# Antibody Fv variants against flagellin N-methylase

Target, flagellin N-methylase from Bacillota: MMTFPCIQCGECCRHAGEVPQLATKVDTDGVCRYLDKRTNRCTIYDMRPKVCNVSYMYQTYFKAQMTEGEFIQKNLQVCCHLNRAAGKIANVERLETILEHFNP

Starting Fv (chains H: and L:, each numbered sequentially; target residues carry no prefix): VH: EVQLVESGGGLVQPGGSLKLSCAASGFTFDDTLINWVRQAPGKGLEWVARIQNLEGDEDTYYADSVKDRFTISRDDSKNTAYLQMNNLKTEDTAVYYCARLVYAGFISFLYWGQGTLVTVSS VL: QTVVTQEPSLTVSPGGTVTLTCGSSTGAVTSGLNVNWVQQKPGQAPRGLIGSYNFRFSGTPARFSGSLLGGKAALTLSGVQPEDEAEYYCLLNYITYAVFGGGTKLTVL

The two are predicted to dock like this:
């Protein structure tokens, strides 16, 4: 079982209002109420909802469809997209470096 | 393997009622969103109803065309979702599909059942 | 009420490239999270083809690719095969409802 290499950039938390399972956990701006906006870290990271837990969701729903490495790559690519759209280029560079380690 | 099997379709007269079932296997049902989608003969796909999982308070949502006539529900102990259809009209004639919507981080996808035919005719 | 618009029909030669689009009446499609692509062949149930962004379902050929293009969701087929002749629906998921596009009938000639 692989650990998802989250850089804790907070961008997925800022888009939580787009996820139906998280809609009751956001403020009026669509941002998750558990995001610490000063640090960009989730205040409940180790207790995060199932939908936010990449390892749980892989083992439950994707194990028969792809490898864990491929699933992690797909999630990191979304992280890159979110950070690029937000103009956070330093985070994109960090994520692209991490992605290089998942290219077998 | 993931399976969704719809049942309960059939012939019913206008004004009648019918209850559809969607039995699921091969996945953790209580973490998923269940949708009903229908397709009238020769037409496209139309979303009908959604029920959220427990994390979403099992909230229900309906298309305007079926609101107040259809009720979606779920029984997670039986891995089954239901669509109670009341006051049926001829325009409700369609194949009804159960569709499982899954979100995982920021990946989403939709699994489909094989459908059950509902015919509303005099 | 949200309307999702797709090209009604498109034609492509075997081996060619075609892009199907999916636009929303409420504004630009800016997030791939809530976009899904569905394939339906005649006489069959729909099947998931591409999930959010570019997530391919098991059994979806690599020639299928999802993207965002000019404020719309896009499905690109590169190296089209005769078996790709089908109807393709996009689905835009919203919190309280979902909307299918009208579908694109792809003809391979």
């Amino acid at each position: 079982m692989m650990t998802f290499p989250c850089i804790q950039c907070g961008e997925c938390c800022r888009h939580a209002g787009e996820v139906p399972q998280l809609a009751t956990k956001v403020d009026t701006d669509g941002v998750c109420r558990y995001l610490d906006k000063r640090t960009n870290r989730c205040t409940i990271y180790d207790m995060r909802p199932k939908v936010c837990n990449v390892s749980y969701m892989y083992q439950t729903y994707f194990k028969a469809q792809m490898t864990e490495g491929e699933f992690i790559q797909k999630n990191l690519q979304v992280c890159c997209h979110l950070n690029r759209a937000a103009g956070k280029i330093a985070n994109v560079e960090r994520l692209e470096t991490i992605l290089e380690h998942f290219n077998p | 393997e993931v399976q969704l099997v719809e049942s309960g379709g059939g012939l019913v007269q206008p004004g009648g009622s019918l209850k559809l079932s969607c039995a699921a296997s091969g996945f953790t049902f209580d973490d998923t969103l269940i949708n009903w989608v229908r397709q009238a003969p020769g037409k496209g796909l139309e979303w009908v109803a959604r029920i959220q999982n427990l994390e979403g308070d099992e909230d229900t949502y309906y298309a305007d065309s079926v609101k107040d006539r259809f009720t979606i529900s779920r029984d997670d102990s039986k891995n089954t979702a239901y669509l109670q259809m009341n006051n049926l009209k001829t325009e409700d004639t369609a194949v009804y599909y159960c569709a499982r919507l899954v979100y995982a981080g920021f990946i989403s996808f939709l699994y489909w059942g094989q459908g059950t035919l509902v015919t509303v005719s005099s | 009420q949200t309307v999702v618009t797709q090209e009604p029909s498109l034609t492509v030669s075997p081996g060619g490239t075609v892009t199907l689009t999916c636009g929303s009446s409420t504004g630009a499609v800016t997030s791939g999270l809530n976009v899904n692509w569905v394939q339906q062949k005649p006489g069959q149930a729909p099947r998931g083809l591409i999930g959010s962004y570019n997530f391919r379902f098991s059994g979806t050929p690599a020639r299928f690719s999802g993207s965002l293009l000019g404020g719309k969701a896009a499905l690109t087929l590169s190296g089209v095969q005769p078996e790709d002749e089908a109807e393709y629906y996009c689905l835009l998921n919203y919190i309280t409802y979902a909307v299918f596009g009208g579908g694109t009938k792809l003809t391979v000639l």

All structures, and all effects of mutations on binding, were computed rather than measured.

## The heavy-chain loops and neighbouring light-chain sites

The first variant was H:Thr28→Val/H:Glu55→Gln/L:Ile95→Trp. It was predicted to weaken binding and was set aside. Hydrogen bonds from the H:Thr28 backbone to Tyr61 and from H:Glu55 to the Lys50 backbone gave way to packing alone. L:Trp95 kept Ala23 but lost Gly17. Any of these losses could have contributed.

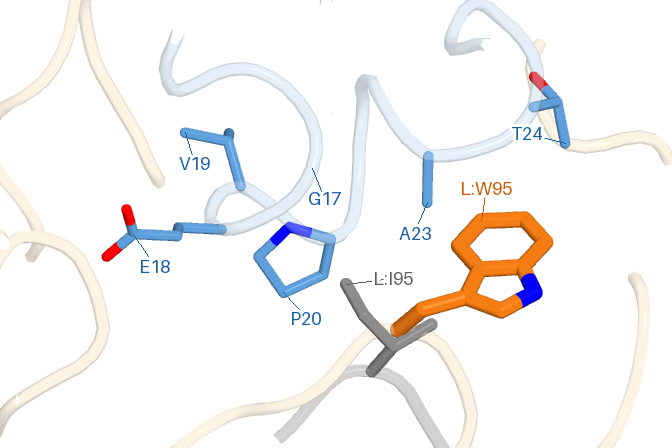
L:Ile95→Trp near Gly17 and Ala23, with the old side chain gray, the new one orange and target residues blue. Here and below, any dashes link polar atoms that lie close in one sampled model; the text counts only contacts that most of the models share.

According to the model, H:Ala104→Tyr/H:Ile107→Ser/H:Tyr111→Gly probably left affinity about the same, so the starting design was kept. H:Tyr104 lay against Phe62 and Phe71 but lost Met57. H:Ser107 gave up Phe71, Lys74 and Asn75, and H:Gly111 lost the hydrogen bond to Gln65. The contacts did not explain why this cost so little.

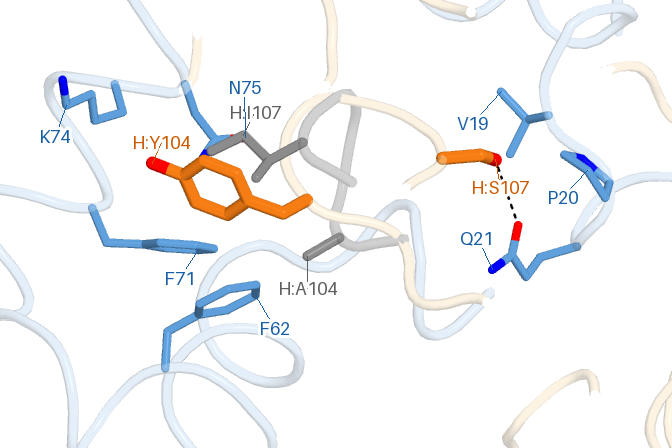
H:Ala104→Tyr/H:Ile107→Ser with Phe62, Phe71, Lys74 and Asn75.

H:Arg50→Ser/H:Glu55→Leu/H:Gly105→Ala was expected to bind more weakly than the starting design. Beforehand, H:Arg50 had grazed Pro20, while H:Glu55 and H:Gly105 had hydrogen-bonded to the backbones of Lys50 and Val51, respectively. The variant could not be placed reliably on the target, leaving the cause unresolved.

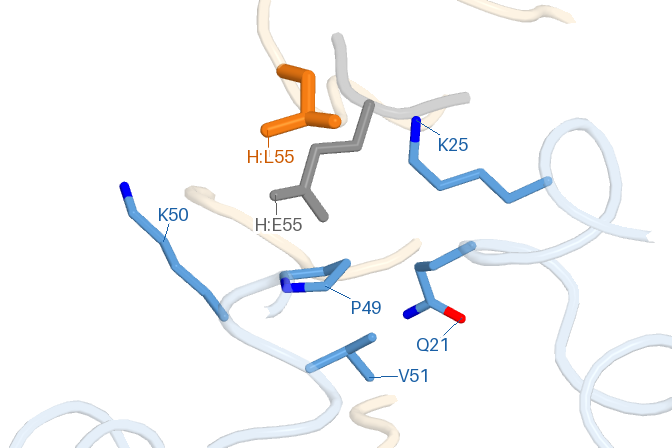
H:Glu55→Leu with Pro49, Lys50 and Val51.

The binding prediction for H:Thr28→Pro/H:Gly105→Phe/H:Phe109→Glu was a gain, making it the best design so far. H:Phe105 preserved glycine's backbone hydrogen bond with Val51 and added contacts with Phe4, Cys12, Cys52, Val54 and Asn75, apparently filling a largely hydrophobic pocket. H:Pro28 added packing against Thr60 and Tyr61. H:Glu109 stayed on Phe62 and hydrogen-bonded to Gln65 in place of H:Tyr111. Pocket filling was a plausible cause, although it was not tested alone.

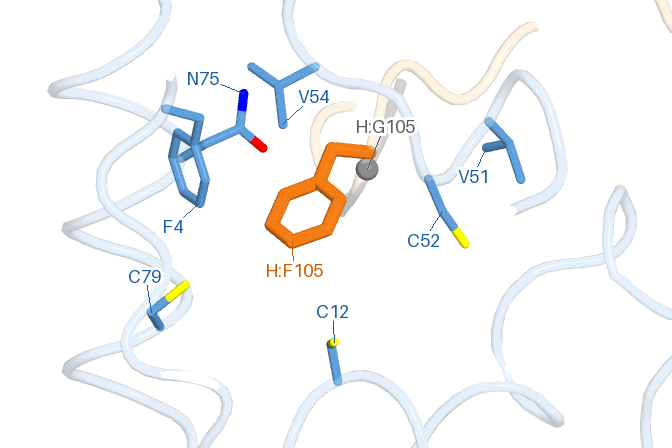
H:Gly105→Phe among Phe4, Cys12, Val51, Cys52, Val54 and Asn75.

Next came H:Ala104→Tyr/L:Leu33→His, which was predicted to weaken binding greatly. H:Tyr104 reached Val51, Val54 and Asn75, while neighbouring H:Phe105 lost Phe4 and its bond to Val51. L:His33 lost the leucine's contacts with His15 and Leu82. Tyrosine had been tolerated alongside H:Gly105 and H:Ser107, suggesting that it now crowded bulkier neighbours, though the light-chain loss may also have mattered.

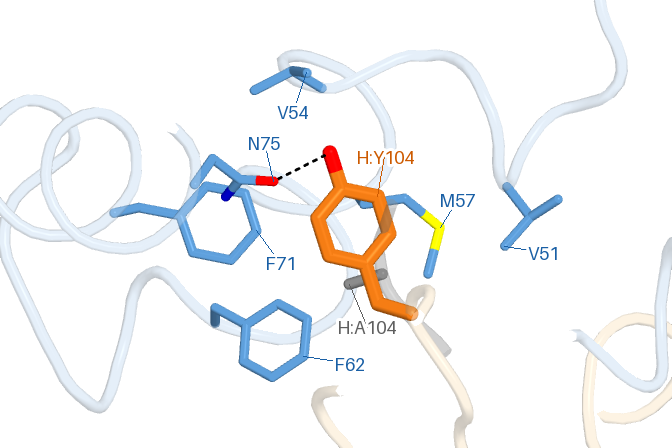
H:Ala104→Tyr with Val51, Val54, Met57, Phe71 and Asn75.

In the model, H:Thr32→Val/L:Asn93→His probably raised affinity, and both mutations were carried forward into the best design so far. H:Val32 met Tyr61 as threonine had, but offered the ring a wholly nonpolar side chain. L:His93 rested against Pro20, which asparagine had only brushed, and H:Leu101 also gained contact there. Better packing at either site could explain the gain.

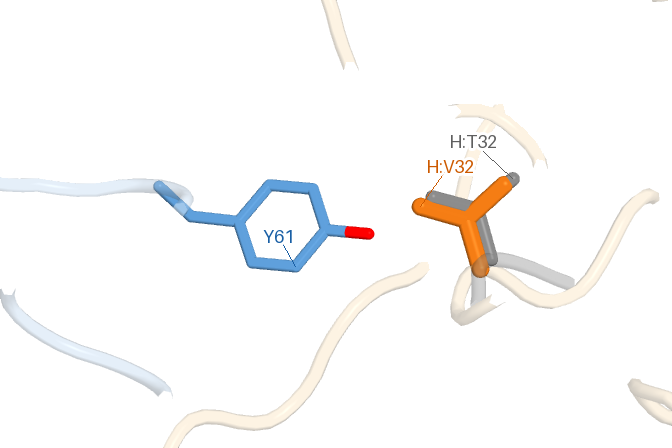
H:Thr32→Val beside Tyr61.

## The His15–Gln21 segment and the His81 helix

H:Tyr103→Trp/H:Ile107→Val/L:Ile95→Glu was expected to bind less tightly than the best design so far. H:Trp103 reached Val51 but lost the backbone hydrogen bond to Gln21. The shorter H:Val107 kept only Phe71, releasing Phe62, Lys74 and Asn75, and L:Glu95 lost Gly17 and Val26. Reduced packing at the two isoleucine sites may have outweighed anything the larger ring added.

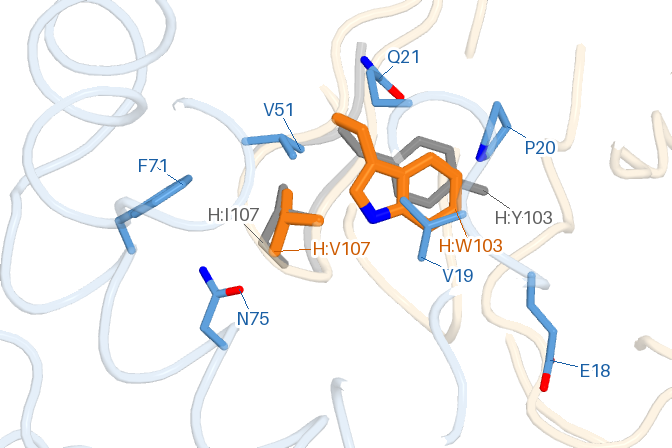
H:Tyr103→Trp/H:Ile107→Val with Val19, Pro20, Gln21, Phe71 and Asn75.

For H:Arg50→Glu/L:Ser31→Tyr/L:Ser52→Leu, the computed result was a large loss of binding. L:Ser31 had touched His15 and hydrogen-bonded to Glu18 and, through its backbone, His81; tyrosine merely leaned on His81. The other two positions lost only marginal contacts. The serine's polar site may not accommodate a ring, although the charge reversal at H:50 could also have been costly.

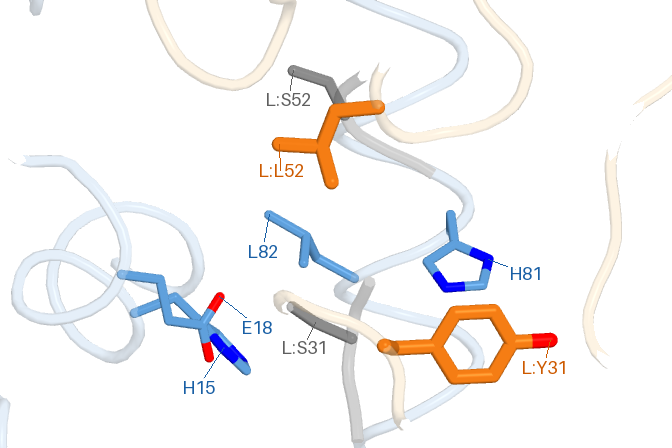
L:Ser31→Tyr/L:Ser52→Leu with His15, Glu18, His81 and Leu82.

The next variant, H:Pro28→Thr/L:Ser31→Thr/L:Phe57→Asn, made little difference to predicted binding and was not adopted. H:Thr28 reproduced proline's contacts with Thr60 and Tyr61. L:Thr31, also small and hydroxyl-bearing, preserved serine's hydrogen bonds to Glu18 and His81. Neither residue at L:57 engaged the target consistently.

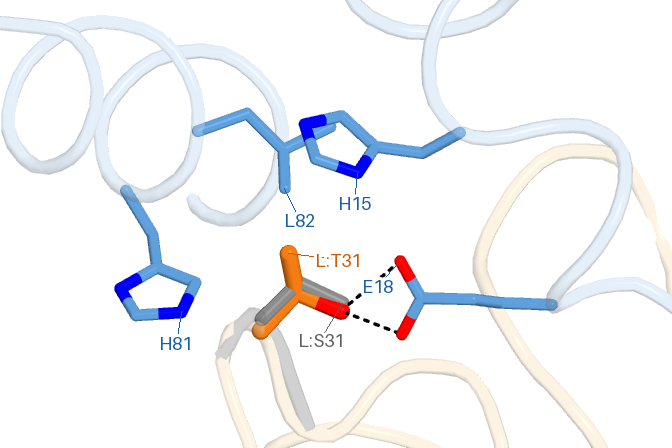
L:Ser31→Thr with His15, Glu18, His81 and Leu82.

The model indicated that H:Gln52→Ile/H:Gly56→Gln/H:Tyr103→Val probably lowered affinity. The nonpolar H:Ile52 could not replace glutamine's hydrogen bond to the Pro20 backbone, and H:Val103 lost both Pro20 packing and the bond to Gln21. H:Gln56 found no lasting partner, while H:Glu55 detached from Pro49 and Lys50. The effect thus appeared to spread beyond the mutated sites.

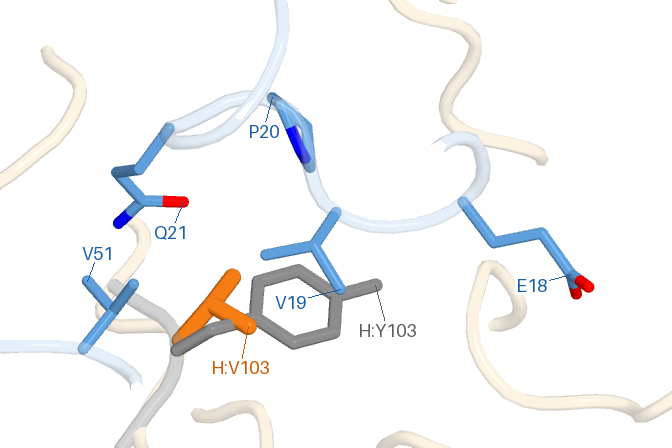
H:Tyr103→Val with Val19, Pro20 and Gln21.

H:Val32→Ile/H:Arg100→Lys/L:Leu33→Ile was expected to bind about as tightly as the best design so far, which was retained. H:Ile32 still met Tyr61, and L:Ile33 kept Leu82 while adding Glu18. H:Lys100 lost only a glancing contact with Tyr61. These conservative exchanges seemingly preserved the chemistry each site needed.

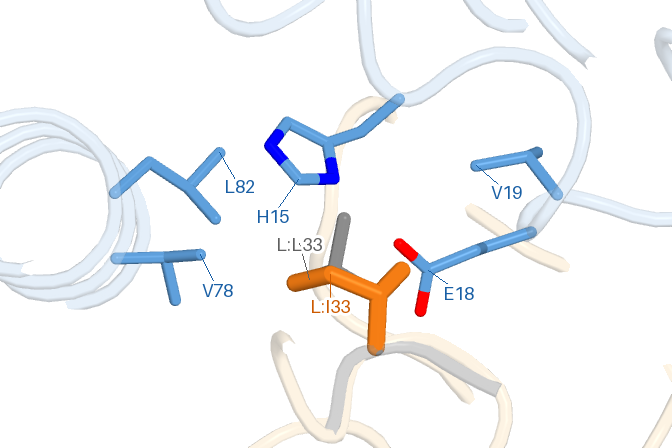
L:Leu33→Ile with His15, Glu18 and Leu82.

## The Tyr61–Phe62 patch and the Cys12 pocket

The binding prediction for H:Arg100→Ser/H:Glu109→Met was essentially no change, and neither mutation was kept. H:Met109 held Phe62 and traded the Gln65 hydrogen bond for packing against Tyr61. H:Tyr111 resumed bonding to Gln65, perhaps compensating. H:Ser100 lacked a stable contact, but arginine had hardly reached the target either.

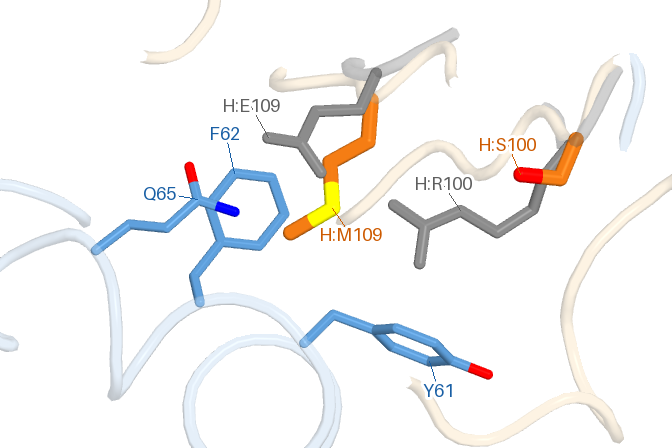
H:Arg100→Ser/H:Glu109→Met with Tyr61, Phe62 and Gln65.

Another variant combined H:Gly56→Asp/H:Leu101→Val/H:Phe106→Pro. Modelled binding was about the same, and it was not carried forward. H:Asp56 gained a hydrogen bond to Thr24 and a salt bridge with Lys25. H:Val101 lost Pro20, and H:Pro106 kept Cys12 and Val78 but lost Cys79, Leu82 and the backbone bond to Asn75. The polar gains may have offset these losses.

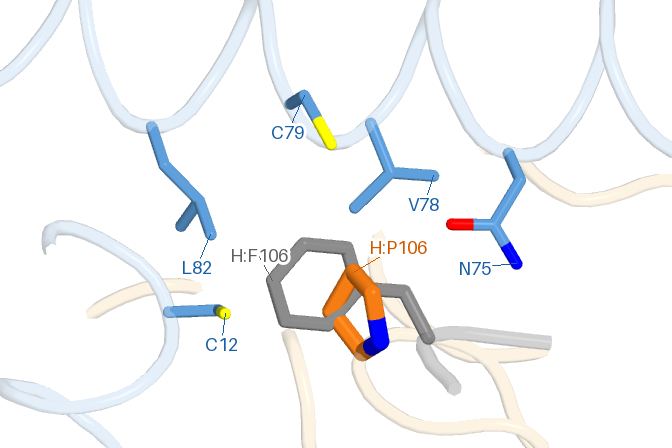
H:Phe106→Pro with Cys12, Asn75, Val78, Cys79 and Leu82.

By the model's estimate, H:Pro28→Glu/H:Gln52→Val/H:Val102→Tyr probably reduced affinity sharply. H:Glu28 lost Thr60 and scarcely reached Tyr61, while H:Val52 lost the bond to the Pro20 backbone. H:Tyr102 kept Tyr61 and added Phe62, but H:Asp31 disengaged from Tyr56 and Tyr61, suggesting that the first heavy-chain loop had been unsettled.

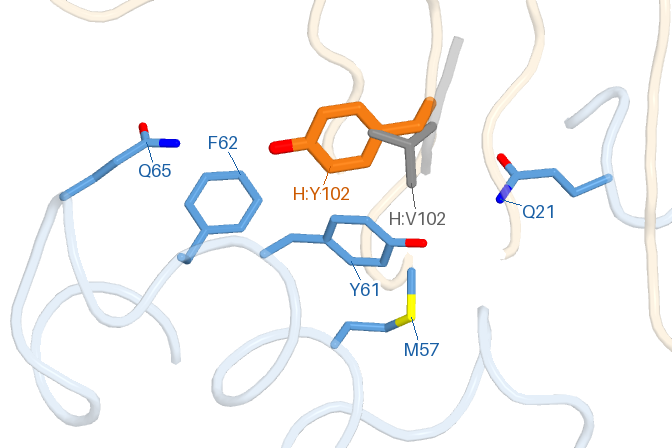
H:Val102→Tyr with Met57, Tyr61 and Phe62.

H:Gly56→Ser/H:Phe105→Trp was expected to bind more weakly than the best design so far. H:Ser56 gained a hydrogen bond to the Gln21 backbone. H:Trp105 kept Cys12, Cys52, Val54 and the Val51 bond but lost Phe4 and Asn75, and the backbone bonds from H:Tyr103 to Gln21 and H:Phe106 to Asn75 disappeared. The indole may have been too large to fit without shifting the loop.

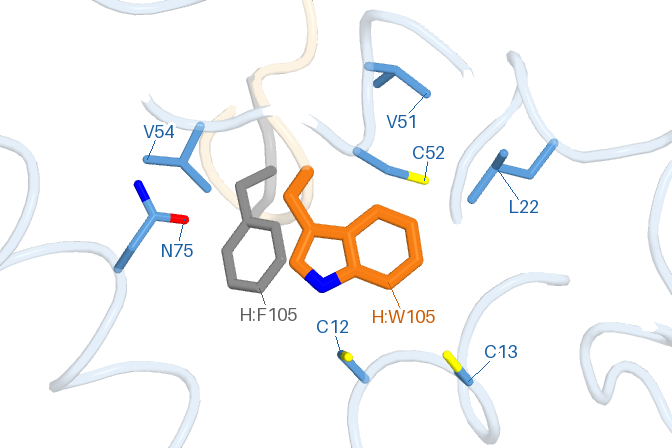
H:Phe105→Trp among Cys12, Val51, Cys52, Val54 and Asn75.

## The surfaces around Lys50 and Pro20

For H:Val32→Trp/H:Glu55→Met, the prediction was a large loss of binding. H:Trp32 still touched only Tyr61 despite its bulk. H:Met55 kept Pro49 and reached Gln21 and Thr24, but lost glutamate's packing and hydrogen bond with Lys50. H:Asp31 also stopped packing there, so a looser hold on Lys50 was one likely contributor.

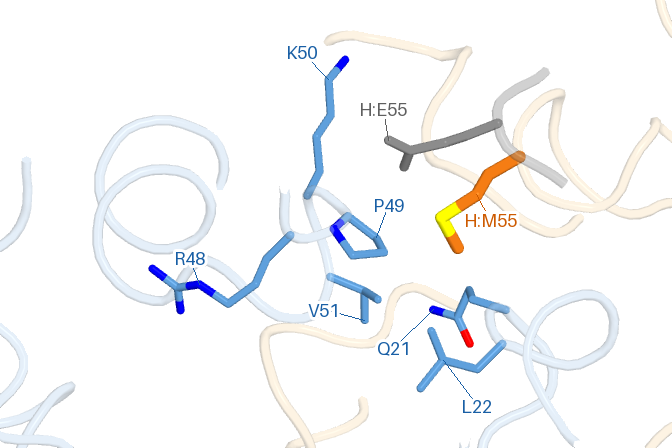
H:Glu55→Met with Gln21, Pro49 and Lys50.

H:Asp31→Asn/H:Tyr103→Arg/H:Glu109→Tyr followed, and was predicted to impair binding severely. The neutral H:Asn31 retained its packing and the Tyr56 hydrogen bond but lost the Lys50 salt bridge. H:Arg103 bonded to Gln21 but left Pro20, placing a charge beside nonpolar Val19. H:Tyr109 kept Phe62 without bonding to Gln65. Methionine had been tolerated at H:109, which pointed tentatively to the other two mutations.

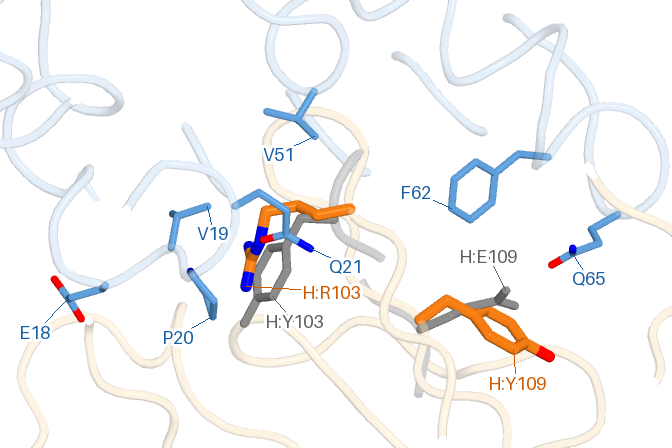
H:Tyr103→Arg/H:Glu109→Tyr with Val19, Pro20, Gln21, Phe62 and Gln65.

According to the model, H:Arg50→Lys/H:Tyr103→Phe/L:Asn34→Asp probably lowered affinity greatly. H:Lys50 lost arginine's faint contacts, and H:Phe103 lost Val19 and the backbone bond to Gln21. L:Asp34 no longer touched Glu18, possibly through charge repulsion. H:Phe105 also lost Phe4 and Val54, suggesting that these modest mutations together disturbed the pocket.

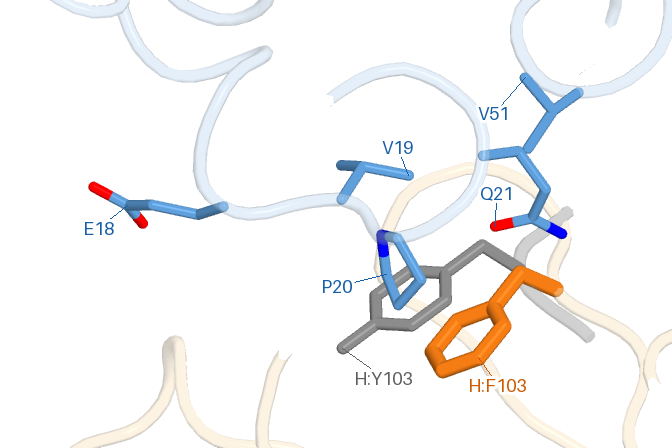
H:Tyr103→Phe with Glu18, Val19, Pro20 and Gln21.

## The complete interface

The best design overall carried H:Thr28→Pro/H:Thr32→Val/H:Gly105→Phe/H:Phe109→Glu/L:Asn93→His. It was predicted to bind far better than the starting Fv, with a confidently modelled interface.

Final Fv: VH: EVQLVESGGGLVQPGGSLKLSCAASGFPFDDVLINWVRQAPGKGLEWVARIQNLEGDEDTYYADSVKDRFTISRDDSKNTAYLQMNNLKTEDTAVYYCARLVYAFFISELYWGQGTLVTVSS VL: QTVVTQEPSLTVSPGGTVTLTCGSSTGAVTSGLNVNWVQQKPGQAPRGLIGSYNFRFSGTPARFSGSLLGGKAALTLSGVQPEDEAEYYCLLHYITYAVFGGGTKLTVL

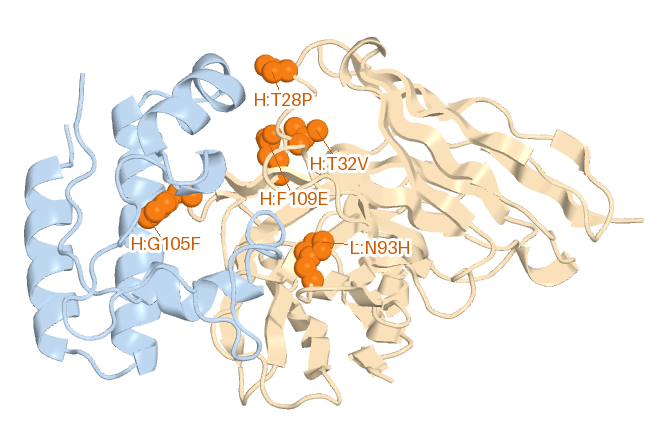
The final complex, with the target pale blue, the binder pale orange and side chains that differ from the start as orange spheres.

The predictions favored an interface built around the third heavy-chain loop, although every preference was inferred from combined mutations. That meant phenylalanine at H:105 in the pocket lined by Phe4, Cys12, Cys52 and Val54, a small neighbour at H:104, isoleucine at H:107 against Phe71, and tyrosine at H:103 over Val19 and Pro20. Nearby, they favored valine or isoleucine at H:32, proline or threonine at H:28, histidine at L:93 and an aliphatic residue at L:33.

The preferred polar contacts were H:Asp31 and H:Glu55 with Lys50, H:Gln52 with the Pro20 backbone, and serine or threonine at L:31 with Glu18. Positions H:100 and L:57 appeared permissive, and H:109 accepted glutamate or methionine. The predictions argued against tryptophan at H:105 or H:32, tyrosine at L:31 or at H:104 beside H:Phe105, an acid at L:34 facing Glu18, and replacement of H:Tyr103, H:Glu55, H:Gln52 or even the lightly engaged H:Arg50.